The site on ATP synthase subunit delta posed a problem of mixed chemistry. A binder had to cover a largely helical patch of phenylalanines and small aliphatic residues while also accommodating the glutamate and lysine side chains beside them.

Target sequence: MLTGAVANRYARALVSYAQEHGAVEDIGAQLGKIRAFLGASKELSQFLASPVVATESKIKALEGVLGEPLRADVARFLAILLDRGRGSYVALVADRYQELADALNGRVRVEIETAQPLTEADLDELVRRLTEACGKTVVAKVIENPALIAGVRIHMGHRVLDATTANALRQFRDSLLARAVRKEGIR

Starting minibinder, 69 residues: MSEEEEFKEALRKAFRKFFEIFGKKPTKKGLRELRRKLKKAKRYYKKYPEFASPEDNNYIRFMEKYLAQ

Modelled complex:
Amino acid sequence: MLTGAVANRYARALVSYAQEHGAVEDIGAQLGKIRAFLGASKELSQFLASPVVATESKIKALEGVLGEPLRADVARFLAILLDRGRGSYVALVADRYQELADALNGRVRVEIETAQPLTEADLDELVRRLTEACGKTVVAKVIENPALIAGVRIHMGHRVLDATTANALRQFRDSLLARAVRKEGIR
Amino acid sequence: MSEEEEFKEALRKAFRKFFEIFGKKPTKKGLRELRRKLKKAKRYYKKYPEFASPEDNNYIRFMEKYLAQ
């Protein structure tokens, strides 16, 4: 029941190393690729977690699926996890590393749930408003939810950390609703 | 079951066999079984290449490289 705490400790250690070596984004890019393959195949995740598979074989499998060698620092870090039987933690460690790297680089990830697809222009406007409000780089992910029956609704999948960001999201949602009311020709 | 679901299932069965034998000394039987399972998944892939994600493409390439040894 300490999986999150253990993964967080590993991720913080790797971020600290990466900062000291100017490699936060390079390490993050390779971890992100590994994460994508783990998300695409539970068989790879199970292979990494297996106690009967040698660490060297697990590293070779990761390089094989990536189609490129692991960075020396990533390979060493992963070997520490794998030697301790923590291959099942790799995906969570990659996720926590991304969160920490985003924080260091002033990035904010937002998930927007909407009943109808957002136009590219609407998404650009959202990113602009959030960037102006918080001074951070915004990465938005739109999730279409046809179960939302009436009107236009934006649902945040992440906790909003400050009032400026929350206000910008409210203003964006209000502007979408105002356009929807105007199109229906109803006061 | 949709043909996309059949592709994904066939690919998953190939993955399962592949990782059972990867990192061990392969047997002729194991390699034949992997070839058979991968061939089934590739029939769907040849007919519907859009079913394969970029990750699926890399997995298929990795298994092919392994079998070519």
């Amino acid at each position: 029941m300490l999986t999150g705490a253990v993964a967080n400790r590993y991720a913080r250690a790797l971020v600290s190393y990466a900062q000291e070596h100017g490699a936060v984004e390079d390490i993050g890019a390779q971890l992100g690729k590994i994460r994508a393959f783990l998300g695409a195949s539970k068989e790879l995740s199970q292979f990494l977690a297996s106690p009967v598979v040698a660490t060297e074989s697990k590293i070779k499998a990761l390089e094989g699926v990536l189609g490129e060698p692991l960075r020396a620092d990533v390979a060493r870090f992963l070997a520490i996890l794998l030697d301790r039987g923590r291959g099942s933690y790799v995906a969570l460690v990659a996720d926590r590393y991304q969160e920490l790297a985003d924080a260091l680089n002033g990035r904010v990830r937002v998930e927007i749930e909407t009943a109808q697809p957002l136009t590219e222009a609407d998404l650009d406007e959202l990113v602009r408003r959030l960037t102006e409000a918080c001074g951070k780089t915004v990465v938005a992910k739109v999730i279409e939810n046809p179960a939302l029956i009436a009107g236009v609704r934006i649902h945040m999948g992440h906790r909003v950390l400050d009032a400026t960001t929350a206000n910008a999201l409210r203003q964006f949602r209000d502007s979408l609703l105002a356009r929807a009311v105007r199109k229906e020709g109803i006061r | 079951m949709s043909e996309e679901e059949e592709f994904k299932e066939a690919l998953r069965k190939a993955f399962r066999k592949f990782f059972e034998i990867f990192g061990k000394k392969p047997t002729k039987k194991g390699l034949r079984e992997l070839r058979r399972k991968l061939k089934k998944a590739k029939r769907y892939y040849k007919k519907y290449p859009e079913f394969a994600s970029p990750e699926d493409n890399n997995y298929i390439r990795f298994m092919e490289k392994y079998l070519a040894q």

All structures and binding outcomes here came from a prediction model, and none was measured. Each round edited the best design so far, called the incumbent, and was compared with it.

## Round 1: F19A and Y59R

The predicted consequence of F19A with Y59R was a large loss in binding. Binder Phe19, in helix 1, had rested against target Glu43, Leu44 and Phe47. Binder Tyr59, in helix 3, had contacted target Phe37, Ser41, Leu44 and Val65 and hydrogen-bonded to the Phe37 backbone. The variant could not be placed reliably. Removing a ring and putting charge near hydrophobic residues could each have hurt, and neither edit was kept.

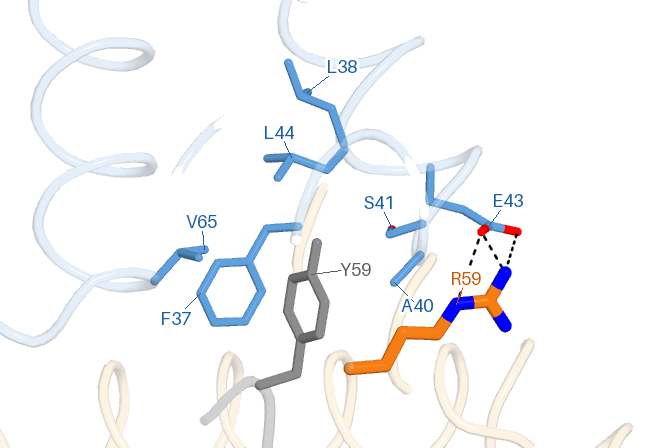
Y59R near target Phe37, Leu44 and Val65, with the old side chain gray, the new one orange and target residues blue. Each close-up shows one of several predicted models, with close polar atoms joined by dashes; the discussion ignores those that don't recur across predictions.

## Round 2: F19I and N58M

Bearing F19I and N58M, the binder was predicted to bind less strongly, so the start remained the incumbent. Binder Asn58, in helix 3, had touched target Phe37 and hydrogen-bonded to the backbone of target Val65. Methionine's side chain cannot donate such a bond, and isoleucine lacks phenylalanine's flat face. With two edits and no dependable pose, either explanation remained possible.

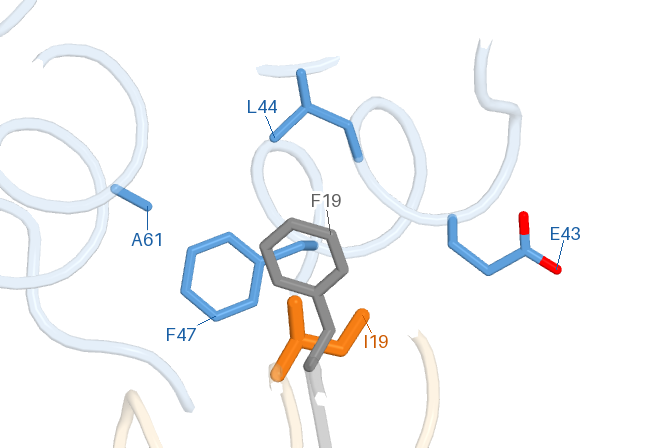
F19I beside target Glu43, Leu44 and Phe47.

## Round 3: R12M

Under R12M, the modelled interface became far weaker, and the edit was dropped. Binder Arg12, in helix 1, had lain against target Glu43 and formed a salt bridge with it, despite the like charge of target Lys42 nearby. Methionine gave no convincing complex, suggesting that arginine's interaction with the glutamate outweighed any repulsion from the lysine.

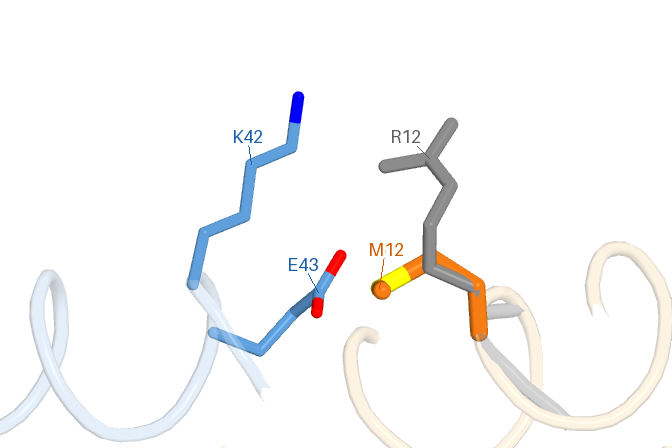
R12M overlaid on the earlier pose, near target Lys42 and Glu43.

## Round 4: G30Q and Y59M

Per the model, G30Q with Y59M enhanced recognition of the target, and both edits entered the incumbent. Binder position 30, in helix 2, made no consistent target contact before or after. Binder Met59 still touched target Phe37 and Val65, but gave up tyrosine's hydrogen bond and its contacts with Ser41 and Leu44. The salt bridge from binder Arg12 also disappeared.

These losses did not explain the gain. Flexible methionine may have fitted more comfortably, or glutamine may have steadied helix 2, since glycine is a poor helix former.

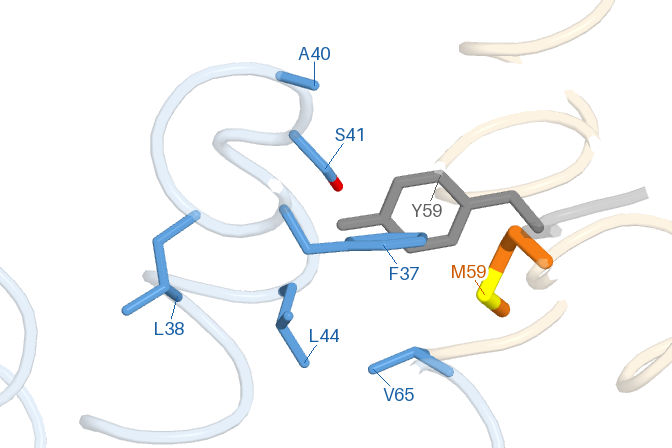
Y59M among target Phe37, Ser41, Leu44 and Val65.

## Round 5: F22L and M59E

The pair modelled here was F22L with M59E, and it appeared to impair binding severely. Binder Phe22, in a loop, had reached target Phe47, Lys60 and Ala61, while binder Met59 lay against target Phe37 and Val65. No reliable pose emerged. Leucine may have covered too little surface, and a carboxylate is costly to bury against nonpolar groups. Both edits were discarded.

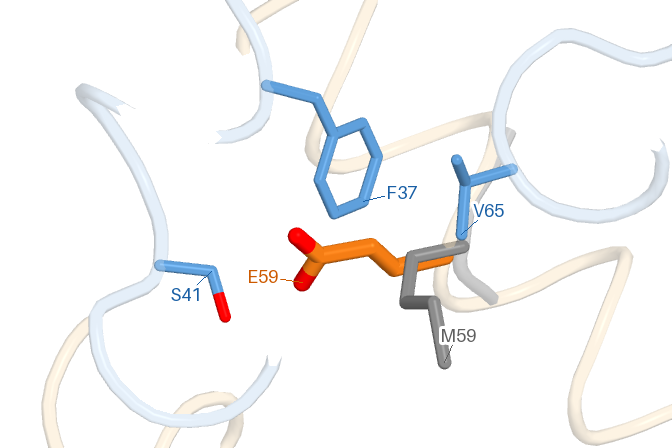
M59E superimposed on the earlier pose, with target Phe37, Ser41 and Val65.

## Round 6: R12Y

With R12Y, computed affinity worsened sharply, and the incumbent stood. Binder Arg12 had still touched target Glu43, even without the salt bridge, whereas the tyrosine variant had no trustworthy placement. Taken with the methionine result, this suggested that a long, positive side chain suited the glutamate better than a neutral one.

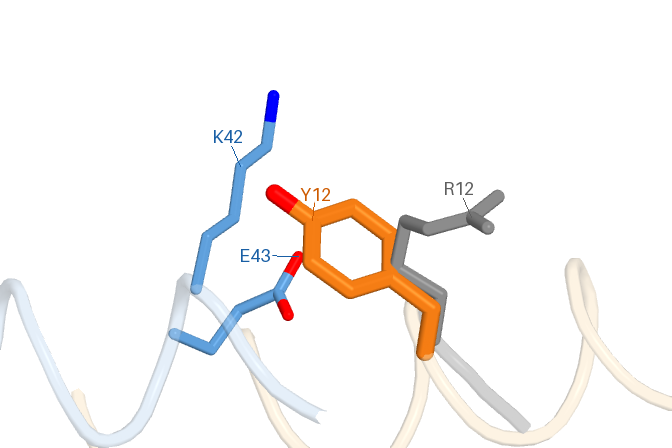
R12Y laid onto the earlier pose, beside target Lys42 and Glu43.

## Round 7: F62V

F62V brought a large predicted loss in complex formation and was not kept. Binder Phe62, in helix 3, had covered target Ala61, Gly64 and Val65. Alanine and glycine leave a shallow area on a helix where a ring can lie. Valine, which yielded no dependable pose, was probably too short to fill it and is also less favorable in helices.

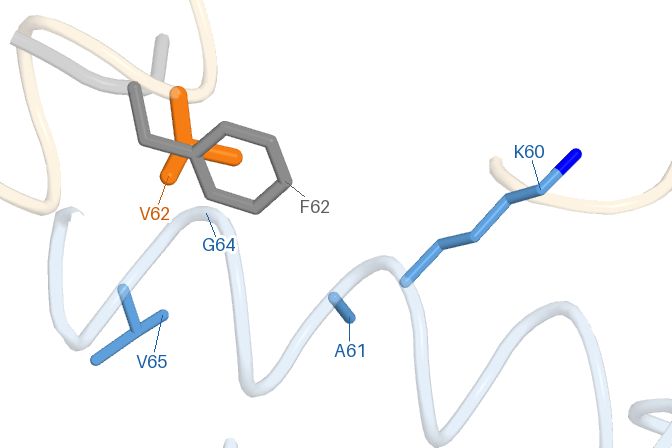
F62V facing target Ala61, Gly64 and Val65.

## Round 8: G23L and M59Y

Carrying G23L and M59Y, the binder was expected to bind far less strongly, and neither edit survived. Binder Gly23, in a loop, had only grazed target Ser57, and binder Met59 had contacted target Phe37 and Val65. The variant's placement was uncertain. Because tyrosine at 59 had allowed a defined complex in the start, a loop strained by losing glycine was a plausible cause, although G23L was never tested alone.

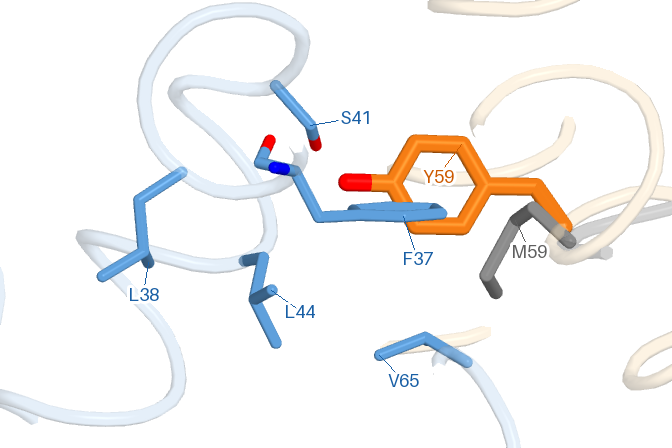
M59Y overlaid on the earlier pose, among target Phe37, Leu44 and Val65.

## Round 9: M59W

Under M59W, the predicted interface weakened greatly, so methionine stayed. The packing of binder Met59 against target Phe37 and Val65 gave way to a complex the model could not settle. The rigid indole was probably too bulky for this spot, where hydrophobicity alone did not seem sufficient.

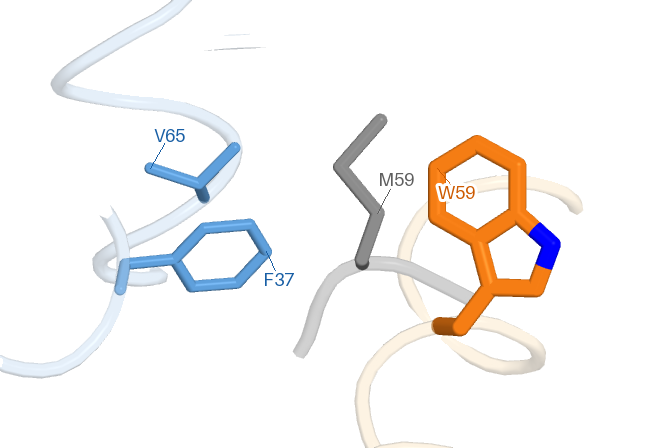
M59W superimposed on the earlier pose, beside target Phe37 and Val65.

## Round 10: N57R

According to the model, N57R improved recognition of the target, and it joined the incumbent. Neither asparagine nor arginine at this helix 3 position held a lasting target contact. Nearby, binder Met59 gained contact with target Ser41 and lost Val65. The benefit was presumably indirect, perhaps from arginine's greater helix propensity, but the contacts did not establish a cause.

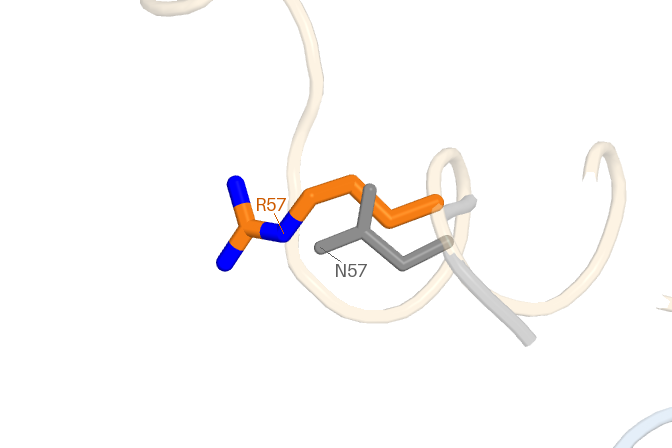
N57R on the binder, with no target residue close enough to draw.

## Round 11: R12K and N58I

Modelled together, R12K and N58I appeared to impair binding heavily and were dropped. Binder Lys12 only brushed target Glu43, where arginine had packed against it. Binder Ile58 touched target Phe37 and Val65 but lacked the backbone hydrogen bond, and binder Glu55 lost contact with target Ala36. Preserving charge at one position and packing at the other was apparently not enough, though the cost could not be divided between the edits.

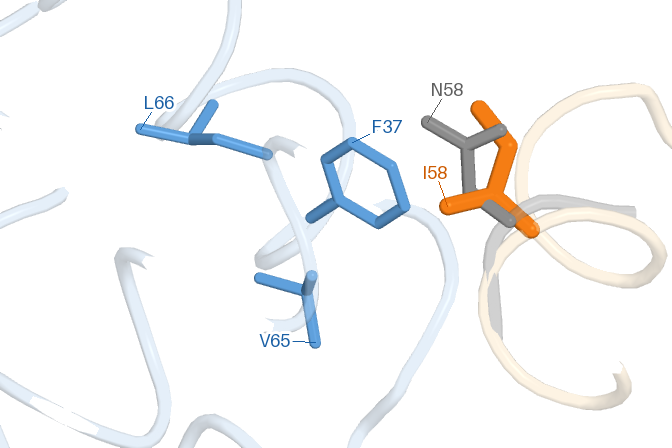
N58I next to target Phe37, Val65 and Leu66.

## Round 12: F15T

With F15T, computed affinity improved, and the edit was carried forward. Binder position 15, in helix 1, touched target Glu43 both before and after. Binder Met59 meanwhile returned to target Val65 and left Phe37 and Ser41. A small polar side chain may have been a better neighbor for the glutamate than a large nonpolar ring, or may have let the helices settle differently.

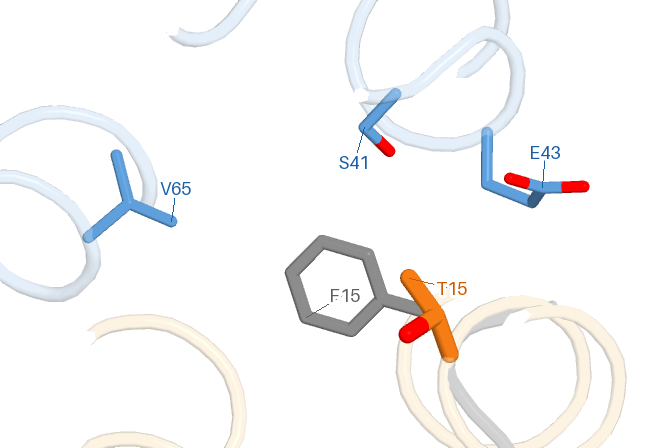
F15T with target Ser41, Glu43 and Val65.

## Round 13: F19L and M59A

The predicted consequence of F19L with M59A was a steep loss, leaving the incumbent unchanged. Binder Phe19 had contacted target Glu43, Leu44 and Phe47, and binder Met59 had contacted target Val65. The variant found no credible pose. Both edits trimmed hydrophobic side chains, which may have left too little packing across the site.

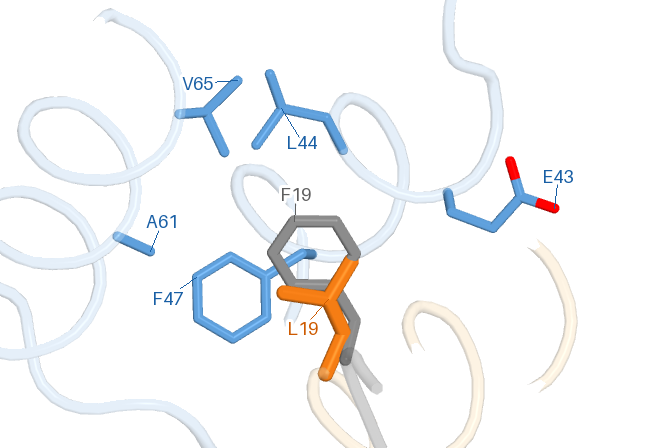
F19L, from the paired edit, near target Glu43, Leu44 and Phe47.

## Round 14: F19L

Bearing F19L alone, the binder was predicted to bind about as strongly as the incumbent, which was retained. Binder Leu19 kept target Glu43 and Phe47 but lost Leu44, and binder Phe22 slipped away from target Phe47. Since leucine was tolerated, the previous round's loss pointed to M59A, either by itself or in combination with F19L.

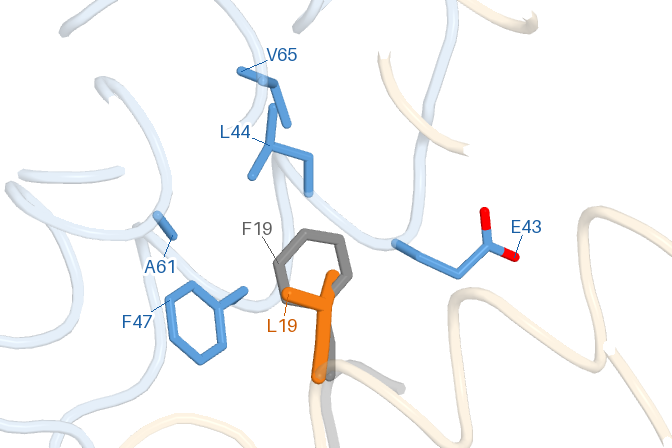
F19L as a single edit, near target Glu43, Leu44 and Phe47.

## Round 15: F19W

Under F19W, the modelled interface became much weaker, and phenylalanine was kept. No reliable arrangement replaced the contacts of binder Phe19 with target Glu43, Leu44 and Phe47. Given that leucine fitted, tryptophan probably exceeded the available space.

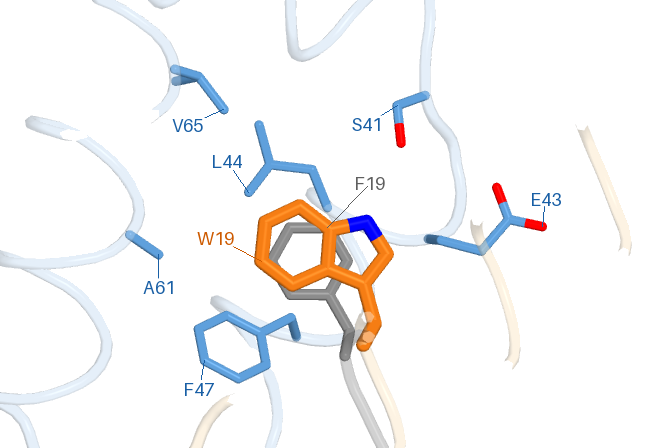
F19W amid target Glu43, Leu44, Phe47 and Ala61.

## The overall best design

The best design came from round 12 and carried F15T, G30Q, N57R and Y59M. Its predicted binding was far better than the start's, with a confidently modelled interface that included a salt bridge from binder Arg16 to target Glu43.

Final sequence: MSEEEEFKEALRKATRKFFEIFGKKPTKKQLRELRRKLKKAKRYYKKYPEFASPEDRNMIRFMEKYLAQ

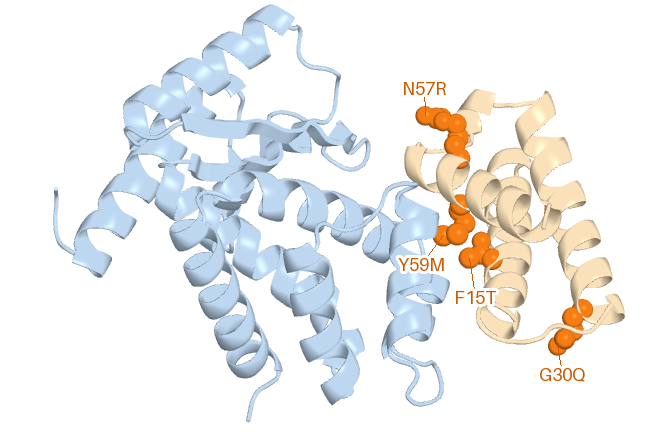
The final complex, with the target pale blue, the binder pale orange and side chains that differ from the start as orange spheres.

The predictions favored a hydrophobic center of closely fitted side chains. On the binder, that meant phenylalanine or leucine at 19 against target Phe47, methionine at 59 against target Val65, and phenylalanine at 62 over target Ala61, Gly64 and Val65. Binder Phe22 extended this surface and binder Asn58 hydrogen-bonded to the target backbone, although both were changed only in paired edits. Binder Glu55, never edited, lay against target Ala36, Phe37 and Ala40.

Around target Glu43, the predictions favored polar company from the binder: arginine at 12 and threonine at 15, alongside Arg16. They disfavored methionine or tyrosine at 12, tryptophan at 19 or 59, and valine at 62. On the less direct evidence of paired edits, they also argued against charge or alanine at 59 and against replacing the binder's loop glycine at 23.